The target is an acyl-CoA thioesterase from Micrococcus, possibly a single domain of the protein.

Target sequence: MSAQAFECTIPVRWSDQDANGHVNNARVVTLLEELRIAAYLDWLDSTPDAGLPRVVRSLSVDFRRPVHHRRALTGRLWISRIGTSSFVVEHLLLQDGAPAVAAEATVVQLEPDHSRARPLEAELRGILEAAHRPGITAAAAAEDETAPTA

Starting design, a 79-residue minibinder: GEEEFREELGQYLIMYRQVAGPILKRRGAENIDANVDRVMPRLEAEIARITAGAEELTDEIVDEMRAAFKRVVDEHLAQ

The predicted pose of the binder on its target:
């Protein structure tokens, strides 16, 4: 079995909607954060350094389709690059079997006092490597998912 | 509304059930489905307490539910 992306249901709250009945683009960023938090609950709670701070240095979001309340939203997440103190998280949000959002975040591991970047500890690095799909971006995966059926 | 609130809460429970299995497996539990089945009623009780009287799921309530999930899983594994 090849490594599989992390996947879970991502709740959409009524208050996330705009006047048009779609999730506000700013609130989509919150959904992406919830997906990362869910993945971290799996990955990080098992490590001695689970409490170390991490920050998003940059985030790129491709809004492909509106996200609707009252429809199942699935989040997929994997790692496309692992650096010394950082890693790149790929996010795909799917609704009705089609990609709605593709996003990429660069996450930096920090020292406990938030003062500077800290090298990824060995246990965390091992977990990230198991989820690593080198060079596979969410944007590229979204294009594959939207291809017409044969 | 009340219907939306209940549906949203159900979505969080689905997510937590989906996350509980992998966590338990990573932390060495066997019989993952059975262990998830024991964890979830405890979590549901905590979430019912946390959301009692609430009309919407705020960020604060979501944070509390997450903390309860972590606590319930930790307590389960400590047995």
């Amino acid at each position: 079995m090849s490594a599989q992306a992390f996947e879970c249901t991502i709740p959409v709250r009524w208050s996330d909607q705009d006047a048009n009945g779609h999730v506000n683009n700013a609130r989509v960023v919150t959904l992406l954060e919830e997906l990362r938090i869910a993945a971290y609950l799996d990955w990080l709670d098992s490590t001695p350094d689970a409490g170390l701070p991490r920050v998003v240095r940059s985030l790129s979001v491709d809004f492909r389709r509106p996200v609707h309340h009252r429809r199942a939203l699935t989040g997929r997440l994997w790692i496309s690059r692992i650096g010394t103190s950082s890693f790149v998280v790929e996010h795909l949000l799917l609704q009705d079997g089609a990609p709605a959002v593709a996003a990429e975040a660069t996450v930096v591991q920090l020292e406990p006092d938030h003062s500077r970047a800290r090298p990824l500890e060995a246990e965390l690095r091992g977990i990230l490597e198991a989820a690593h799909r080198p060079g596979i971006t969410a944007a590229a995966a979204a294009e594959d998912e939207t291809a017409p059926t044969a | 509304g009340e219907e939306e609130f209940r549906e949203e809460l159900g979505q969080y429970l689905i997510m937590y059930r989906q996350v509980a299995g992998p966590i338990l497996k990573r932390r060495g539990a066997e019989n993952i489905d059975a262990n998830v089945d024991r964890v979830m009623p405890r979590l549901e009780a905590e979430i019912a307490r946390i959301t009692a009287g609430a009309e919407e799921l705020t960020d604060e309530i979501v944070d509390e539910m997450r903390a309860a999930f972590k606590r319930v899983v930790d307590e389960h594994l400590a047995q």

The site comprises the target's Phe6–Pro11 strand, the loop that follows it, a helical face from Glu34 to Trp43, and loops at Asp45–Ser46 and His69–Ala72. The binder meets it mainly with helices 1 and 3. All structures and binding effects described here come from calculation rather than experiment. Replacements are in the binder, and each design is compared with the parent sequence, the best up to that point.

Val19→Ile, in helix 1, gives a better predicted binder. Valine only grazes target Phe6, Ala38 and Leu41, whereas isoleucine rests against Phe6 and Leu41, its extra carbon probably filling nonpolar space. This design becomes the parent sequence.

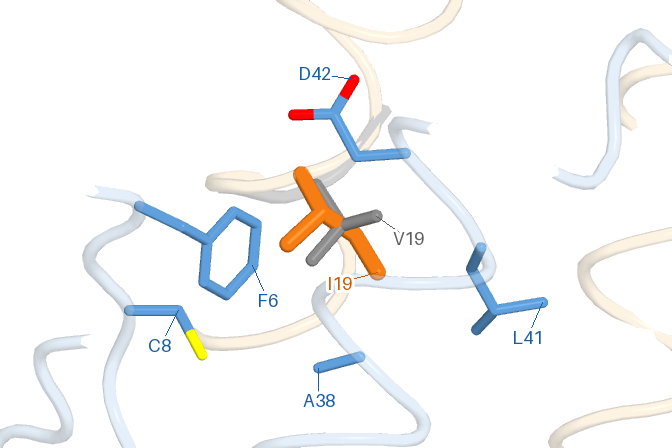
Val19→Ile beside target Phe6, Ala38 and Leu41, with the old side chain gray, the new one orange and target residues blue. Each close-up shows one of several predicted models, with close polar atoms joined by dashes; the text follows the consensus of the predictions, so the two can differ.

With Glu8→Ile, also in helix 1, predicted affinity decreases sharply. Glutamate hydrogen-bonds to target His69 and the Trp14 backbone. Isoleucine lies against target Pro11, Val12 and Arg13 but cannot form these bonds, which may be costly in this sequence background.

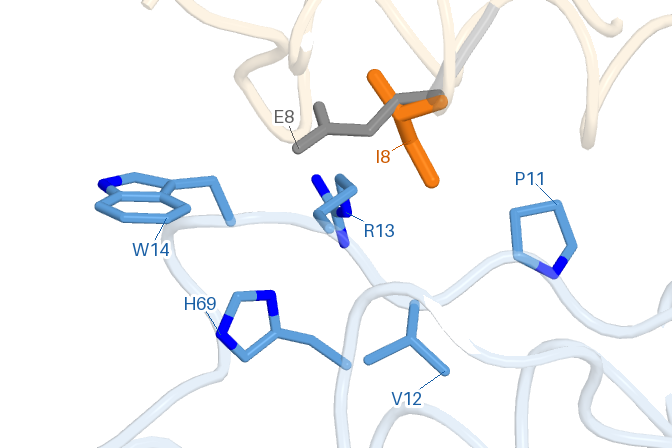
Glu8→Ile near target Pro11, Arg13, Trp14 and His69.

Glu4→His + Ile14→Val + Leu57→Asp ranks lower. His4 exchanges a salt bridge with target Arg70 for hydrogen bonds to Arg70 and Trp14. Val14 still touches target Thr9, and Asp57, in a binder loop, keeps the backbone hydrogen bond to target Arg13. The lost charge pair may matter, but it is not tested alone.

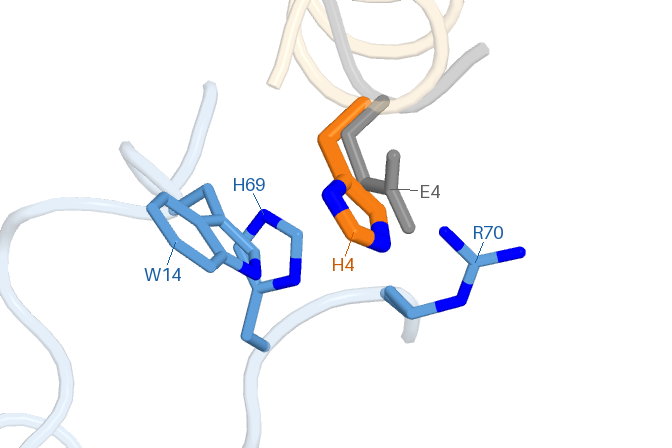
Glu4→His near target Trp14, His69 and Arg70.

Arg66→His, in helix 3, leaves predicted affinity essentially unchanged. The salt bridge to target Glu34 becomes a hydrogen bond, and contact with target Ile37 and Leu41 persists, so a full positive charge appears dispensable. The parent sequence is retained.

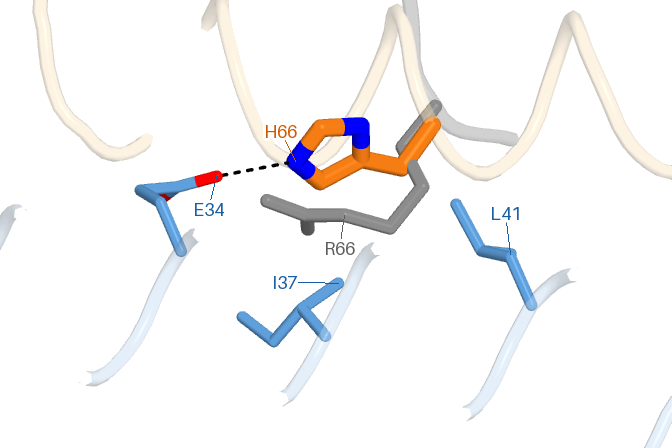
Arg66→His near target Glu34, Ile37 and Leu41.

Gln11→Tyr + Pro22→Asn + Arg26→Val, all in helix 1, is strongly disfavored by the calculation. Tyr11 stays against target Pro11, and Asn22 gains a hydrogen bond to target Asp42. Val26, however, gives up arginine's salt bridge and backbone hydrogen bond with Asp42, along with its contact with target Trp43, a plausible source of the decline.

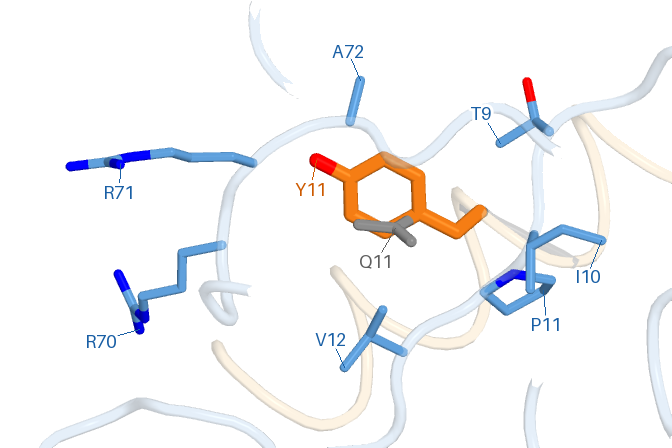
Gln11→Tyr near target Thr9, Pro11, Val12 and Ala72.

Arg26→Leu on its own is predicted to bind much more weakly. Leucine still reaches target Trp43 but makes neither polar interaction with Asp42. Nonpolar contact thus seems a poor substitute for a long, charged hydrogen-bond donor.

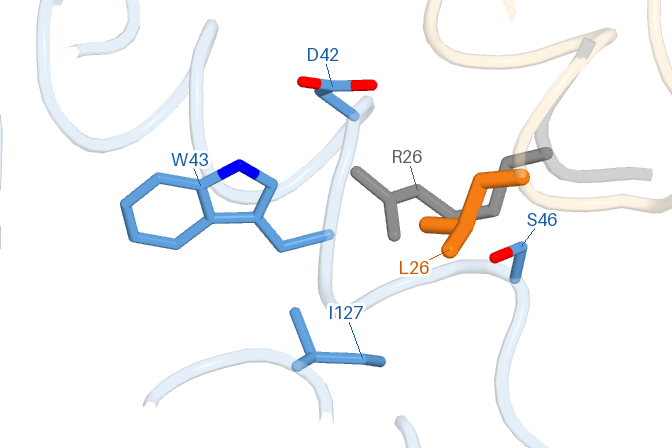
Arg26→Leu near target Asp42 and Trp43.

For Ile14→Thr + Ile19→Val + Pro22→Phe, predicted affinity increases. Thr14 maintains contact with target Thr9, while Val19 returns to its marginal fit. Proline scarcely reaches target Asp42, but Phe22 spreads across target Phe6, Glu7 and Asp42. The added surface, or removal of a proline from a helix, may outweigh the smaller residue at 19. All three replacements are carried forward.

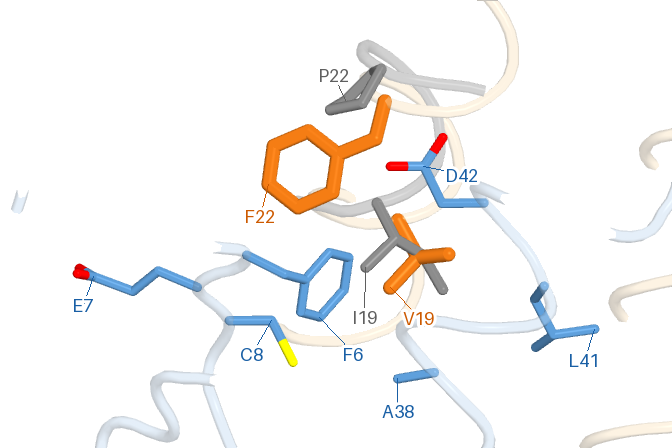
Ile19→Val and Pro22→Phe near target Phe6, Glu7, Leu41 and Asp42.

Glu8→Ala + Gln18→Ser + Arg26→Asn ranks far lower. No reliable binding mode emerges, so its contacts are unknown. It shortens side chains that, in the parent sequence, hydrogen-bond to target Trp14 and His69 (Glu8), Thr9 (Gln18) and Asp42 (Arg26).

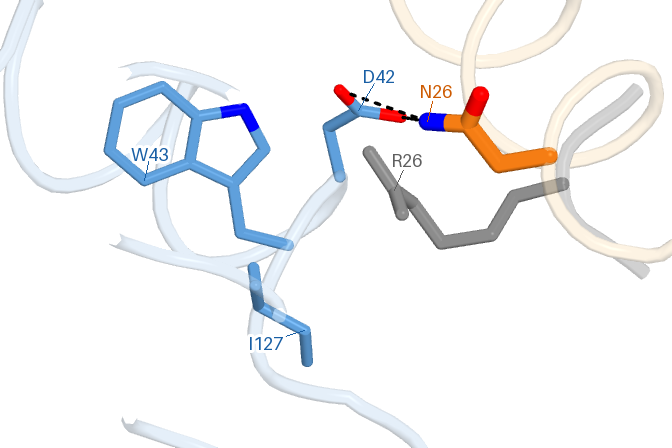
Arg26→Asn near target Asp42 and Trp43.

Glu8→Ile + Tyr16→Phe + Val19→Ile is predicted to bind more tightly. Ile8 again forfeits glutamate's hydrogen bonds, retaining contact with target Arg13. Neither residue at 16 steadily touches the target, while Ile19 now fits against target Ala38, Leu41 and Asp42. The earlier benefit of Ile19 suggests it contributes, but the contacts do not explain why Ile8 is now tolerated. This design becomes the parent sequence.

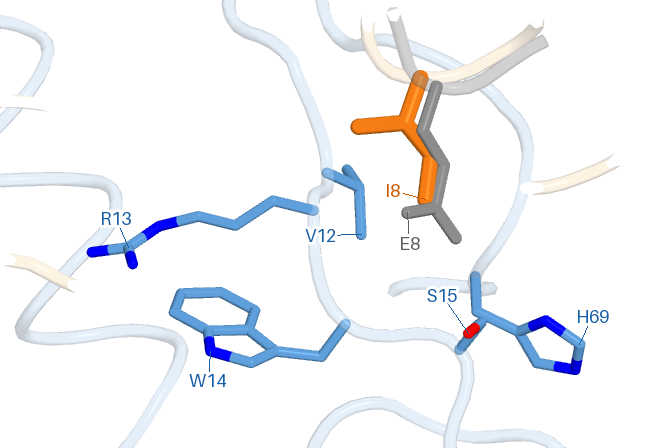
Glu8→Ile near target Arg13, Trp14 and His69.

Met15→His, in helix 1, yields a much poorer predicted binder. Methionine lies along target Thr9 and Pro11. Histidine keeps Pro11 and hydrogen-bonds to the Thr9 backbone, but binder Thr14 and Ile19 lose contacts. A rigid, polar ring probably fits this strand less well than a flexible, nonpolar chain.

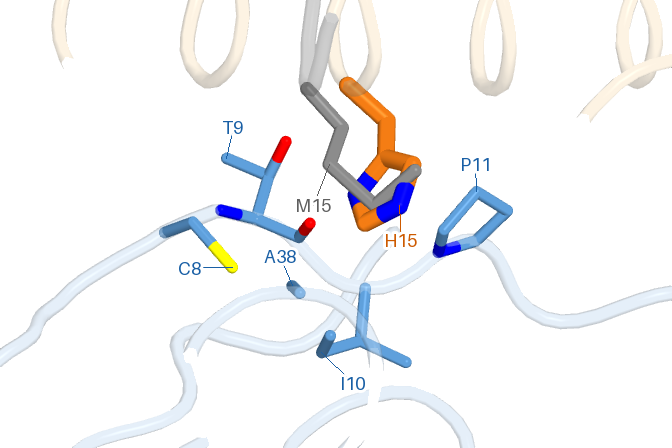
Met15→His near target Thr9, Ile10 and Pro11.

Phe22→Asn + Lys25→Arg + Lys70→Arg ranks about level with the parent sequence, which is kept. Asn22 loses target Phe6 but hydrogen-bonds to target Asp42, possibly an even exchange. Binder position 25 has no stable contact before or after, and position 70, in helix 3, remains peripheral.

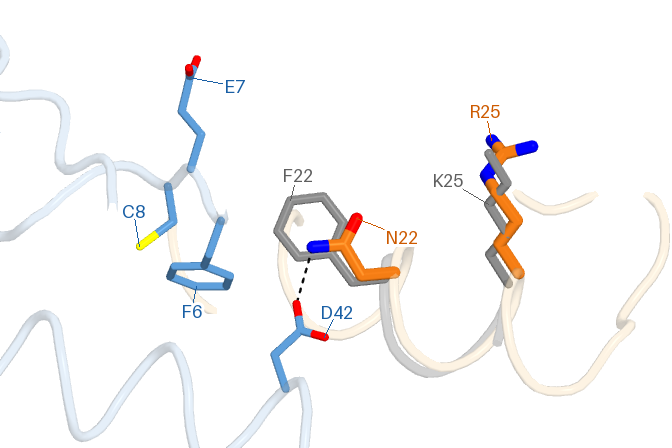
Phe22→Asn and Lys25→Arg near target Phe6, Glu7 and Asp42.

Predicted affinity decreases greatly with Tyr12→Phe + Arg26→Tyr + Leu57→Lys. The complex cannot be modelled with confidence. The replacements remove the hydroxyl that bonds to target Glu34 and the charge paired with target Asp42, and introduce a positive charge where leucine lay against target Arg13. Any of these could contribute.

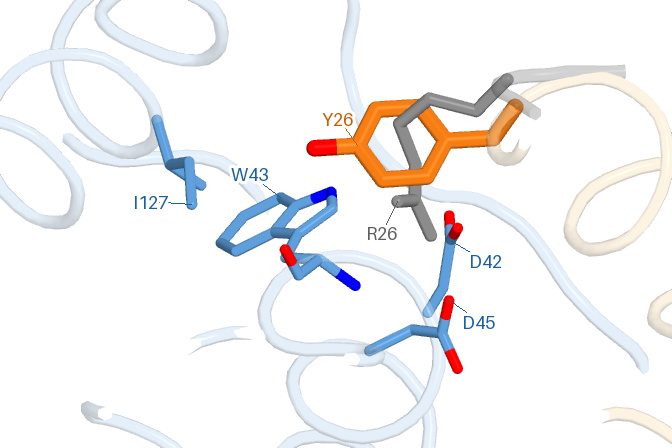
Arg26→Tyr, with the variant overlaid on the earlier design's pose, near target Asp42, Trp43 and Asp45.

The calculation disfavors Glu4→Arg + Glu7→Lys + Asp74→Pro. Both glutamates engage target Arg70, with binder Glu7 forming a salt bridge; their positive successors hardly contact the target, consistent with repulsion. Pro74 removes a like charge near target Asp45 but may disturb helix 3.

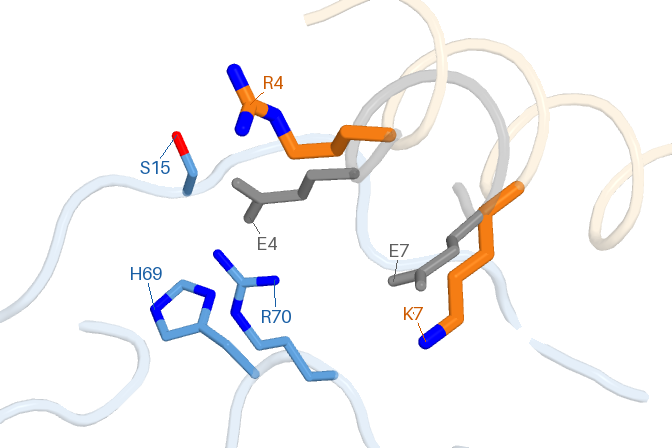
Glu4→Arg and Glu7→Lys near target Ser15, His69 and Arg70.

Ile23→Phe + Leu57→Glu + Phe69→Lys is a far poorer predicted binder. Its placement on the target is uncertain. In the parent sequence, Ile23 adjoins target Asp42 and Asp45, Leu57 meets target Arg13, and Phe69 only brushes target Leu41. Added bulk at 23 or charges at formerly nonpolar positions may be responsible.

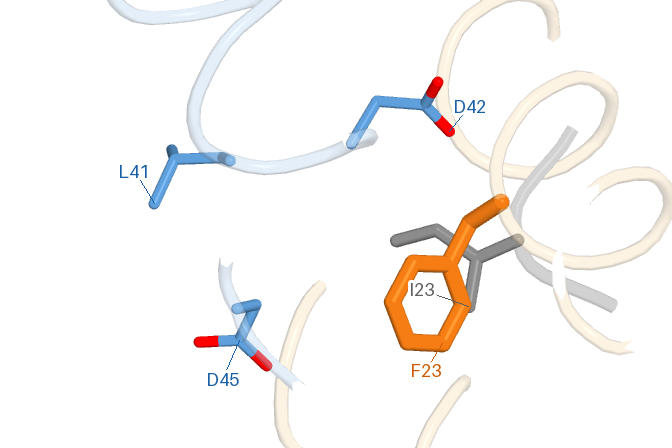
Ile23→Phe near target Leu41, Asp42 and Asp45.

Ile19→Lys + Arg27→Ser + Arg66→Ser is predicted to bind far more weakly. Lys19 retains only target Leu41 and brings a charge to a largely nonpolar patch. Neither serine holds a contact, so Arg27's bonds to target Asp45 and Ser46 disappear, as do Arg66's interactions with target Glu34 and Ile37. The individual costs cannot be separated.

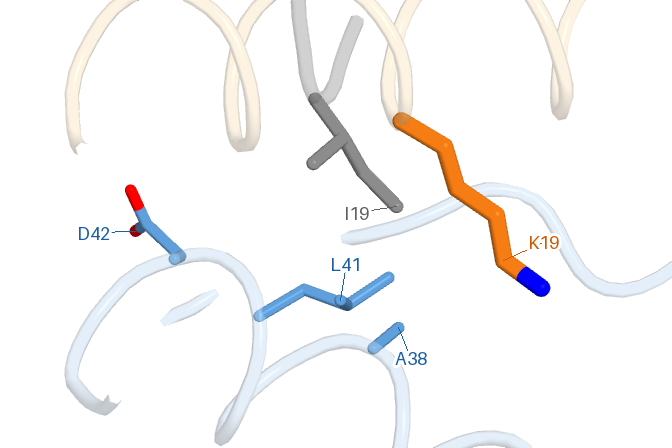
Ile19→Lys near target Ala38, Leu41 and Asp42.

Gln11→Tyr + Tyr12→Ile + Arg66→Phe ranks much lower. No dependable pose is obtained. In the parent sequence, Gln11 hydrogen-bonds to the target's Val12 backbone, and both Tyr12 and Arg66 engage target Glu34. Isoleucine and phenylalanine offer that carboxylate no polar partner, which may contribute.

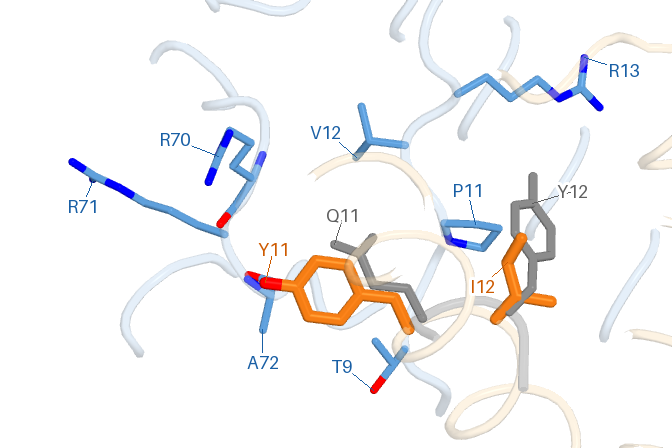
Gln11→Tyr and Tyr12→Ile near target Pro11, Val12, Arg13 and Ala72.

With Arg66→Tyr alone, predicted affinity decreases. Tyrosine trades the salt bridge to target Glu34 for a hydrogen bond and touches target Ile37 and Leu41. Histidine made similar contacts without penalty in an earlier background, so charge loss is an incomplete explanation. The larger ring may crowd Leu41, which binder Ile19 no longer contacts.

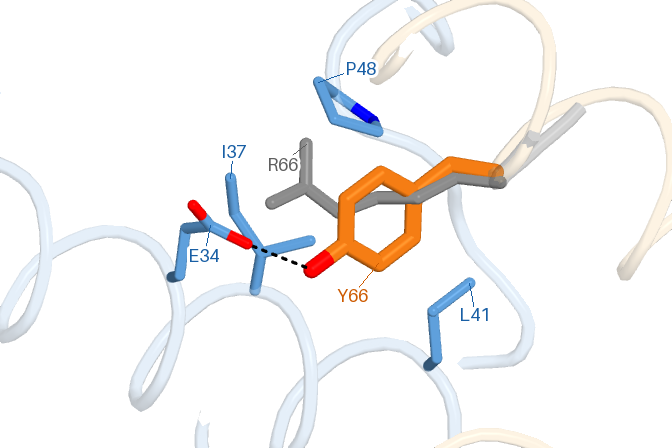
Arg66→Tyr near target Glu34, Ile37 and Leu41.

The best design overall carries Glu8→Ile + Ile14→Thr + Tyr16→Phe + Val19→Ile + Pro22→Phe. It ranks far above the starting design, and its interface is predicted with confidence.

Final sequence: GEEEFREILGQYLTMFRQIAGFILKRRGAENIDANVDRVMPRLEAEIARITAGAEELTDEIVDEMRAAFKRVVDEHLAQ

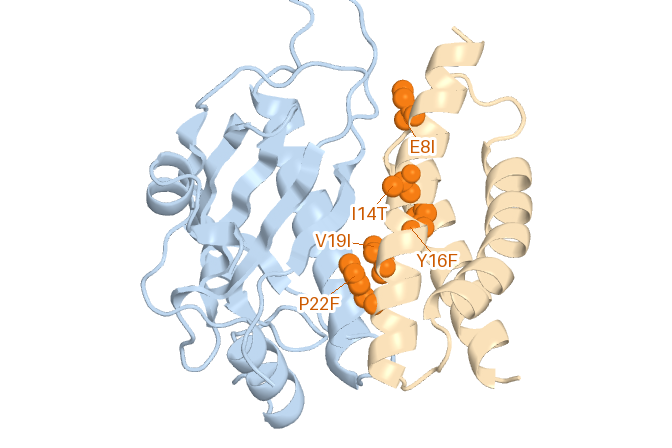
The final complex, with the target pale blue, the binder pale orange and side chains that differ from the start as orange spheres.

For this target, the predictions favor a nonpolar center on helix 1 flanked by complementary charges. Single replacements give the clearest support to binder Met15 along target Thr9 and Pro11, Ile19 beside target Leu41, and Arg26 paired with target Asp42. Position 66 suits arginine or histidine facing target Glu34. Position 22 accommodates either phenylalanine against target Phe6 or asparagine bonded to target Asp42.

Less directly, combined replacements favor keeping acidic residues at binder positions 4 and 7 near target Arg70, Arg27 opposite target Asp45, and nonpolar Ile23 and Leu57. The same holds for the hydrogen-bonding Gln11, Tyr12 and Gln18, which meet target Val12, Glu34 and Thr9, respectively.

The predictions disfavor losing Arg26, histidine at 15 and tyrosine at 66, as well as designs with lysine at 19 or positive charges facing target Arg70. Isoleucine at 8 depends on context: it is strongly disfavored alone in an early background, yet is part of the best predicted binder.